The target is a ribbon-helix-helix domain protein from Bacteroidaceae, the antitoxin component of a toxin-antitoxin system.

Target sequence: MAKIIEYKTLKKRIVRAISKGNHSTKYIIEAVECELQYRDFCRAIAELQCEGIVSYSDELEGYYLTK

Starting nanobody (VHH), numbered sequentially along the chain: QVQLQESGGGLVQAGGSLRLSCAASGSISSFNSMGWYRQAPGKQRELVAHSASDGSTDYADSVKGRFTISRDNAKNTVYLQMNSLKPEDTAVYYCNAMYIDRSLDGGNYWGQGTQVTVSS

Folding the sequences together gives this model.
Amino acid sequence: MAKIIEYKTLKKRIVRAISKGNHSTKYIIEAVECELQYRDFCRAIAELQCEGIVSYSDELEGYYLTK
Amino acid sequence: QVQLQESGGGLVQAGGSLRLSCAASGSISSFNSMGWYRQAPGKQRELVAHSASDGSTDYADSVKGRFTISRDNAKNTVYLQMNSLKPEDTAVYYCNAMYIDRSLDGGNYWGQGTQVTVSS
């Protein structure tokens, strides 16, 4: 049974998953185990990008930590 | 199958305004989110404005207070009102929409981009 992750914790886990080499939407969601929270994922990844923590690479089709 | 078509780009003097439009067509009528990215030469593509399906909005700090994202659901269209434009806003602007289905094979859909050039 999948757990519901508190939103602040969800954002932290997304960053960690990316730092461990998960870059596609599917791989990040699977690594965080947030399959039931896809709406929260969409919002969280957008917030992280607006905060300058995460960037999207068009060339690599995935999310990366902003340098 | 989804098509995103941007319009409204162009050349404008600093301090001016532009309104970008992005019309979505195809089989998806309800996206999880829509947004606007921009990419300047030699830089990574950055998200500048985002609109979630629940109506919430988010903005990059560099555009907050100057840019406004909005939607017209009847036209399946998202807009970016850009005010008080600066030369540093010069970039290609891309419309983005996200749809994630139960298979987790959802993805990002992109328009072709529209050039915005802000002269001093």
């Amino acid at each position: 049974m999948a757990k519901i992750i508190e939103y602040k914790t969800l954002k932290k886990r997304i960053v960690r998953a990316i730092s461990k080499g998960n870059h596609s939407t599917k791989y990040i969601i699977e690594a965080v185990e947030c399959e039931l929270q896809y709406r929260d994922f969409c919002r969280a990844i957008a917030e992280l990008q607006c905060e300058g923590i995460v960037s999207y690479s068009d060339e690599l089709e995935g999310y990366y930590l902003t340098k | 199958q989804v098509q995103l078509q941007e319009s409204g780009g162009g050349l404008v003097q600093a301090g001016g305004s532009l309104r970008l439009s992005c019309a979505a067509s195809g089989s998806i009528s309800s996206f999880n989110s829509m947004g606007w990215y921009r990419q300047a030469p030699g830089k990574q593509r950055e998200l500048v404005a985002h609109s979630a399906s629940d109506g919430s909005t988010d903005y990059a700090d560099s555009v907050k207070g100057r840019f406004t994202i909005s939607r017209d659901n009847a036209k399946n269209t998202v807009y970016l009102q850009m005010n008080s434009l600066k030369p540093e806003d010069t970039a290609v602007y891309y419309c983005n929409a996200m749809y994630i289905d139960r298979s987790l094979d959802g993805g990002n859909y992109w328009g072709q981009g529209t050039q915005v050039t802000v002269s001093s």

All structures and outcomes described here are computed predictions, and none has been measured in an experiment.

Trial 1 makes the mutation I100T in the binder's CDR3, where the isoleucine rests against target T25, I29 and C42. The variant is predicted to bind worse than its parent, the starting design. It cannot be placed on the target with confidence, so its contacts are unknown. Threonine keeps the branched shape but is smaller and more polar, and it probably covers this largely nonpolar patch less well. I100 stays.

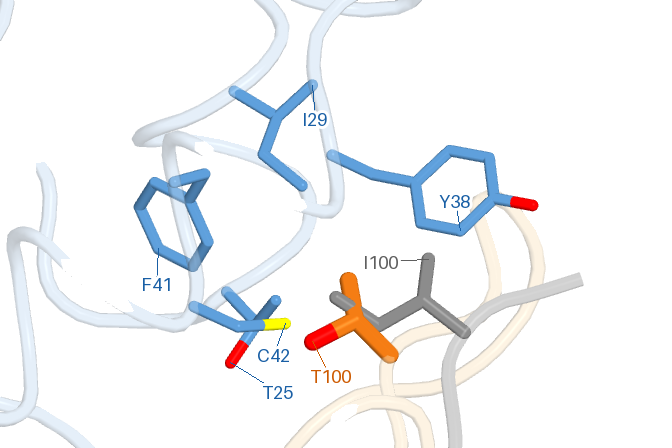
I100T beside target T25, I29, Y38, F41 and C42, with the old side chain in gray, the new one in orange and target residues in blue. Each close-up shows one of several predicted models, with close polar atoms joined by dashes; some don't hold up in repeat predictions, and the text doesn't count them.

Trial 2 pairs S56N with Y59R in CDR2. In the parent, S56 only grazes target R43, and Y59 is just within reach of target C50. Predicted binding is essentially unchanged. The new asparagine lies against R43, the arginine remains at the fringe of C50, and binder Q44 loses its hydrogen bond to target S55. The gain and loss may offset each other, or both may matter little. Neither mutation is kept.

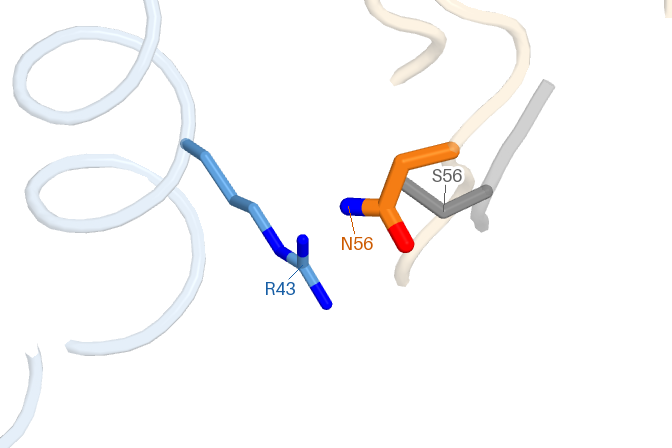
S56N, shown with target R43.

Trial 3 turns to CDR1 with S33Y, replacing a serine in faint contact with target C42. The mutation is computed to be unfavorable, and no reliable pose emerges. A plausible reason is that the space between this loop and the target helix is too narrow for a tyrosine ring. The serine is retained.

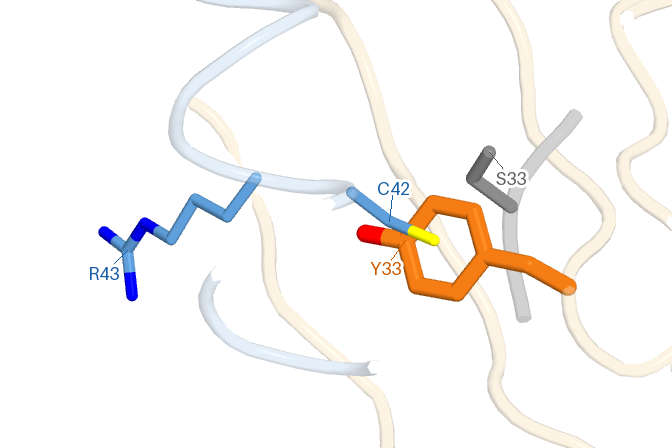
S33Y, shown with target C42 and R43.

Trial 4 tests H50E, at a CDR2 histidine that sits against target A46. The variant is predicted to bind about as well as the parent. The glutamate forms a salt bridge with target R43 as the binder shifts position. Binder D58 also pairs with R43, binder R45 meets target C50, and binder L104 gains a backbone hydrogen bond to target K26. In exchange, binder N32 leaves target Y38 and C42, and binder Y37 loses its hydrogen bond to target Q49. An acid suits the nearby arginine, but the rearrangement seems to trade one set of contacts for another of similar worth. It is not carried forward.

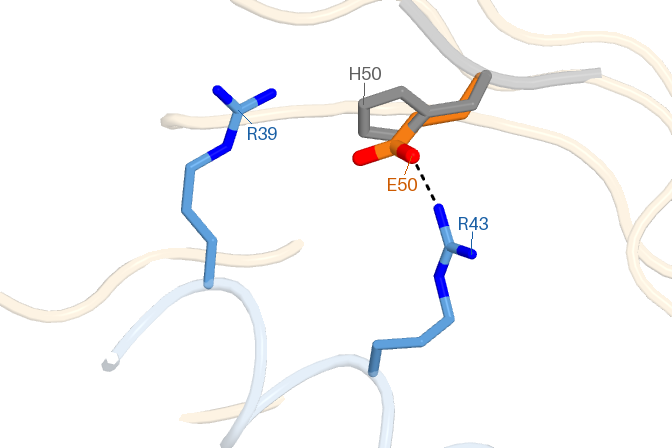
H50E with target R39 and R43, the parent binder superimposed on the new pose.

Trial 5 replaces the same histidine, next to target A46, with a neutral amide: H50Q. This is computed to be roughly neutral. Glutamine takes over the contact with A46, while binder N32 loses touch with target Y38. Histidine, glutamate and glutamine all fare alike, which suggests that the imidazole ring does nothing special in this parent. The parent stays as it is.

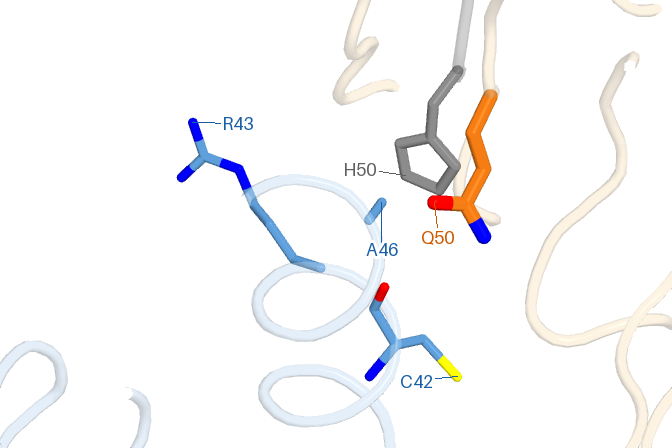
H50Q among target C42, R43 and A46.

Trial 6 introduces L104V in CDR3, where the leucine nestles among target K26, I29, E30 and E35. Predicted binding is sharply reduced, and the variant has no dependable placement. Valine is also hydrophobic, but it is shorter and branches next to the backbone. It may fail to reach I29 and the aliphatic stem of K26, or it may alter the shape of the loop. L104 is kept.

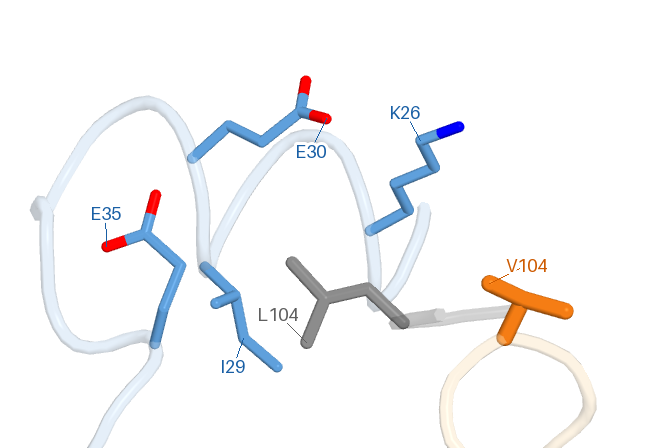
L104V laid onto the parent's pose, with target K26, I29, E30 and E35.

Trial 7 makes N108F, at a CDR3 asparagine that hydrogen bonds to target Y63. The variant is predicted to bind much more weakly. Its pose is too uncertain to read contacts from, but a phenylalanine side chain cannot supply the hydrogen bonds of an amide. That loss, the added bulk or both could account for the result. The mutation is dropped.

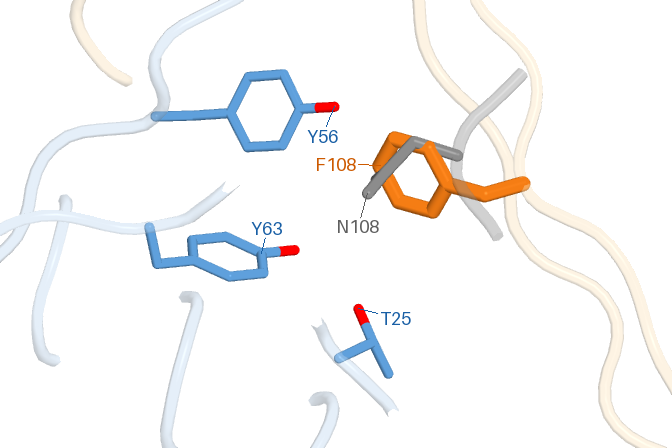
N108F laid onto the parent's pose, with target T25, Y56 and Y63.

Trial 8 combines S56N with Y59S, at the CDR2 positions that brush target R43 and C50, respectively. There is no appreciable change in predicted binding. This time N56 hydrogen bonds to R43 as well as lying against it, while S59 stays marginal to C50. Binder D58 gains contact with C50, and the bond between binder Q44 and target S55 again disappears. Arginine and serine give similar outcomes alongside N56, so binder position 59 probably contributes little. The pair is not adopted.

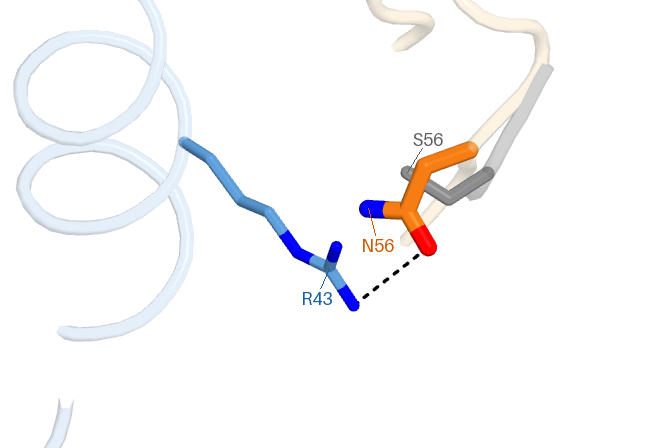
S56N from the S56N and Y59S pair, with target R43.

Trial 9 joins D54S in CDR2 with G106A in CDR3. Binder D54 makes a salt bridge with target R43, whereas G106 has no consistent contact with the target. Together the mutations are predicted to diminish binding greatly, and the complex cannot be modelled with confidence. Serine removes the charge that pairs with R43, and alanine may restrict a backbone conformation that glycine allows. Either could be responsible, since neither is tested alone. Both are discarded.

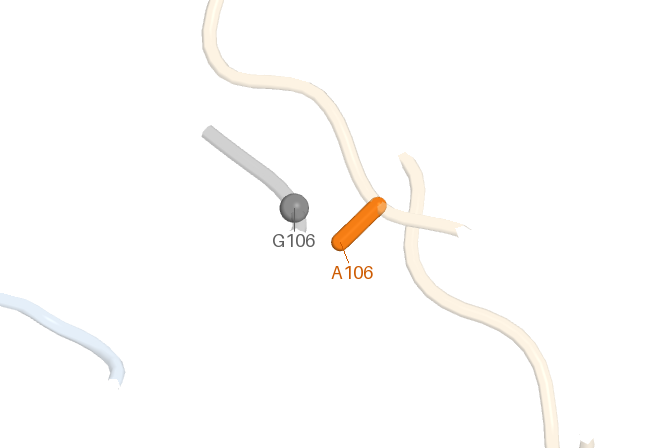
G106A laid onto the parent's pose, with no target residue near enough to draw.

Trial 10 makes Y59F and I100L together. The CDR2 tyrosine scarcely reaches target C50, while the CDR3 isoleucine lies on target T25, I29 and C42. The pair is computed to be unfavorable and yields no trustworthy pose. The earlier tolerance at binder position 59 makes I100L the likelier cause, although this trial cannot separate the two. The parent stands.

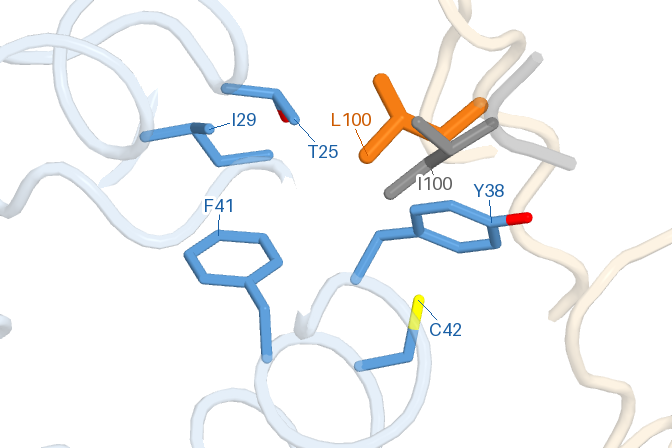
I100L from the Y59F and I100L pair, with target T25, I29, Y38, F41 and C42.

Trial 11 applies I100L alone, changing only the side chain that meets target T25, I29 and C42. Predicted binding is reduced, again without a reliable pose, so this mutation is enough to explain the previous outcome. Leucine matches isoleucine in size and is similarly hydrophobic, but it branches at a different carbon. Taken with I100T, this suggests that the site needs both the shape and the nonpolar character of isoleucine, which remains in place.

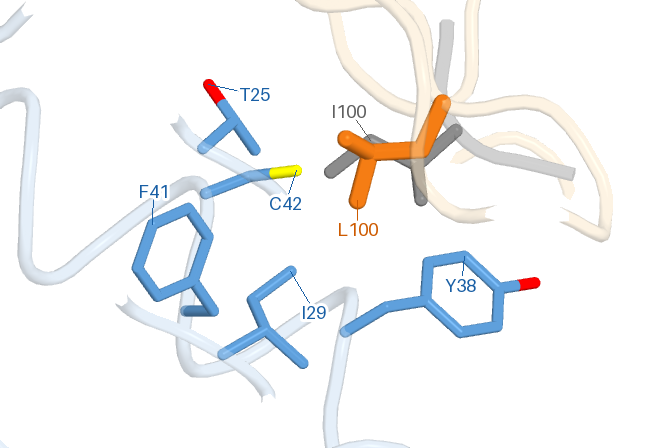
I100L alone, with target T25, I29, Y38, F41 and C42.

Trial 12 introduces G107K at a CDR3 glycine that makes no stable contact with the target. The variant is predicted to bind more tightly. The lysine lies along target Y56 and forms a salt bridge with target D58, and the binder settles into a shifted pose. Binder S33, Y37 and R45 now press on target C42, A46 and C50, respectively. Meanwhile, binder N32 leaves target Y38 and C42, and Y37 gives up its hydrogen bond to target Q49. Lysine plausibly suits this edge of the site because its long hydrocarbon stem can cover an aromatic ring while its amine reaches an acid, though the new pose may also contribute. The G107K variant becomes the parent.

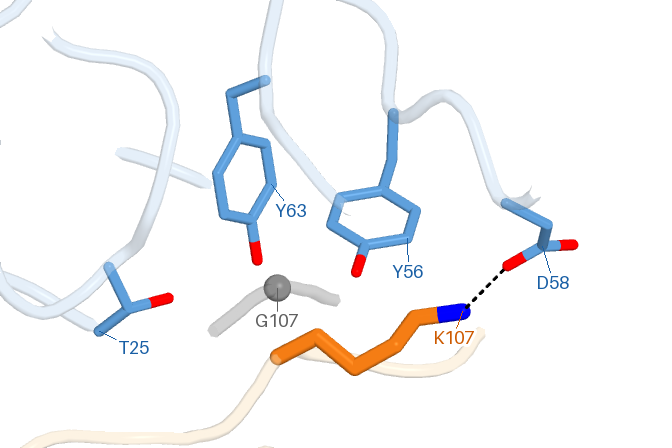
G107K with target T25, Y56, D58 and Y63, the earlier binder superimposed on the new pose.

Trial 13 changes two CDR3 residues with L104D and K107S. In the current parent, L104 contacts target K26, I29 and Y38 and shares a backbone-to-backbone hydrogen bond with K26, while K107 engages target Y56 and D58. The combination is computed to be strongly unfavorable. The aspartate only skims K26, and the serine finds no steady partner. Binder G106 and N108 lose backbone hydrogen bonds to target T25 and Y63, respectively, and binder H50 parts from target R43, although binder I100 gains contact with Y38. Short polar side chains appear to leave the loop poorly anchored, but the share of each mutation is unresolved. Neither is kept.

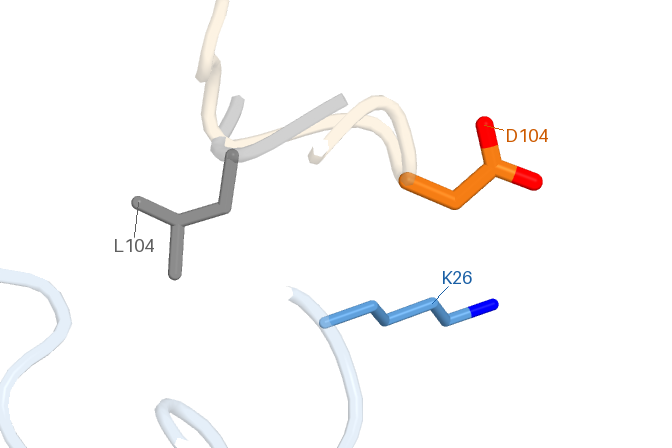
L104D with target K26, the parent binder superimposed on the new pose.

Trial 14 tests K107H by itself, replacing the lysine that spans target Y56 and D58. This variant is predicted to bind worse. The histidine makes no lasting contact, and the pose moves again. The contacts that binder S33, Y37 and R45 gained with G107K disappear. Features of the starting design return, with Y37 hydrogen bonding to target Q49 and binder L47 resting on target A46 and Q49. Histidine is shorter than lysine and mostly uncharged, so it probably cannot hold the shifted arrangement. K107 stays.

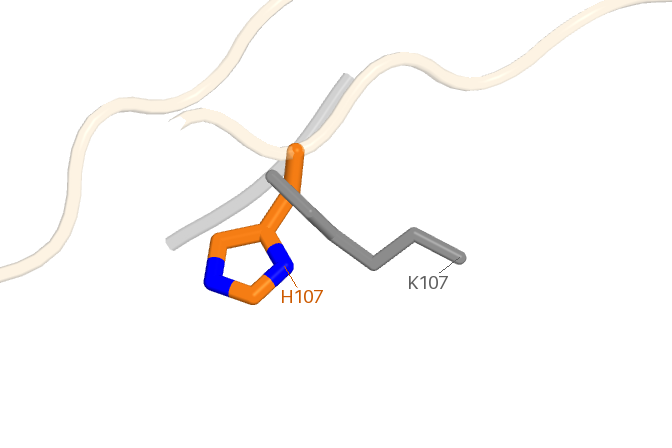
K107H with the parent binder superimposed on the new pose and no target residue close enough to draw.

Trial 15 makes M98F in CDR3, where the methionine leans on target F41 and C42. Predicted binding is improved. Phenylalanine keeps those contacts and also reaches target I45, so its broad, rigid ring likely fills this hydrophobic patch more completely. Binder H50 loses contact with target R43, and binder K107 loses its salt bridge with target D58 while staying on target Y56. That charge pair therefore seems dispensable, at least with F98 present. M98F joins G107K in the parent.

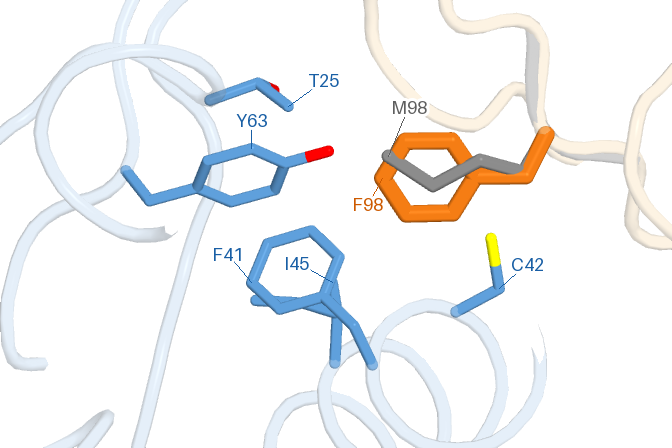
M98F among target T25, F41, C42, I45 and Y63.

Trial 16 brings A52G and S56G into CDR2. Both parent residues lie against target R39, and the serine also hydrogen bonds to it. The pair is predicted to boost binding by a large margin. The glycines themselves hardly touch R39, but binder H50 now contacts target R39 and R43, and binder D54 closes onto R39. Removing the side chains may make room for the arginine, or let the loop bend so that neighboring residues fit more closely. The benefit cannot be assigned to either glycine alone, and both are carried forward.

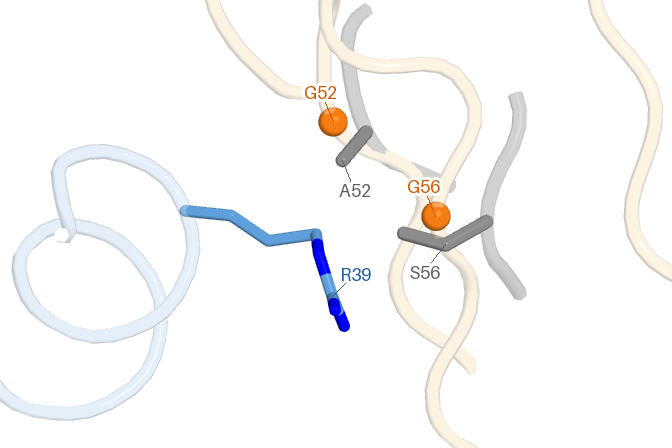
A52G and S56G, shown with target R39.

Trial 17 applies K107G to this parent, in which the lysine rests on target Y56 without a salt bridge. The variant is predicted to bind far more weakly. Glycine makes only glancing contact with target T25 and Y63, and binder W110 no longer packs against target Q49. Because the salt bridge is already absent, the value of the lysine probably lies in covering Y56 and steadying CDR3. This agrees with the failure of serine and histidine to keep that contact. The lysine is retained.

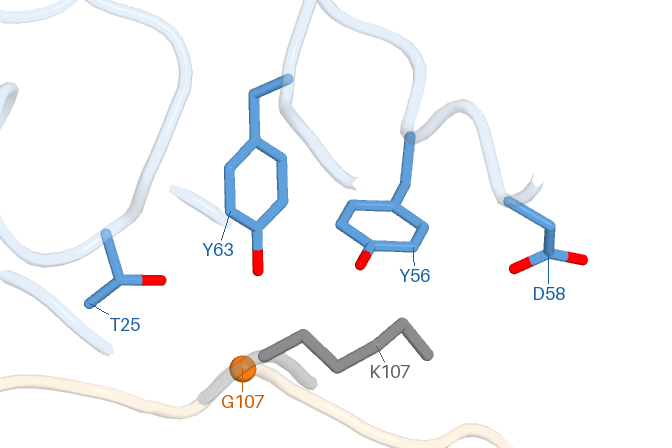
K107G, shown with target T25, Y56, D58 and Y63.

The best design overall comes from trial 16 and carries A52G, S56G, M98F and G107K. It is predicted to bind far better than the starting nanobody, and its interface is modelled with confidence.

Final sequence: QVQLQESGGGLVQAGGSLRLSCAASGSISSFNSMGWYRQAPGKQRELVAHSGSDGGTDYADSVKGRFTISRDNAKNTVYLQMNSLKPEDTAVYYCNAFYIDRSLDGKNYWGQGTQVTVSS

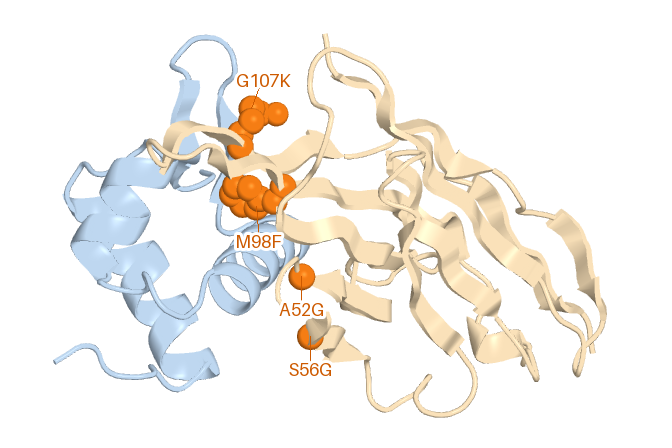
The whole final complex, with the target in pale blue, the binder in pale orange and the side chains that differ from the start as orange spheres.

Against this target, the predictions favor a CDR3 with closely fitted hydrophobic side chains. Binder position 98 does better with phenylalanine than methionine, placing a ring against target T25, F41, C42 and I45. Position 100 favors isoleucine, which meets target T25 and F41, and position 104 favors leucine, which reaches target K26, I29 and Y38. At 107, the long side chain of lysine is preferred for its contact with target Y56. Hydrogen bonds surround this packing: the backbones of binder L104 and G106 bond to target K26 and T25, respectively, and binder N108 bonds to target Q49 and Y63.

In CDR2, the predictions favor glycines at 52 and 56, taken together, with acidic residues nearby to meet the target's arginines. Binder D54 pairs with target R39, and binder D58 pairs with R39 and R43 despite lying close to the like charge of target D40. The framework adds further surface, including binder Y37 and W110 against target A46 and C50, although no trial mutates it. Binder positions 50 and 59 appear tolerant of the polar replacements tried in the starting design.

The changes to avoid, by these predictions, are tyrosine at binder position 33, phenylalanine at 108, a shorter side chain at 107, and the combination of D54S with G106A. Even seemingly conservative swaps such as I100L and L104V reduce predicted binding, so the hydrophobic residues of CDR3 appear to need a matching length and branching pattern as well as a nonpolar surface.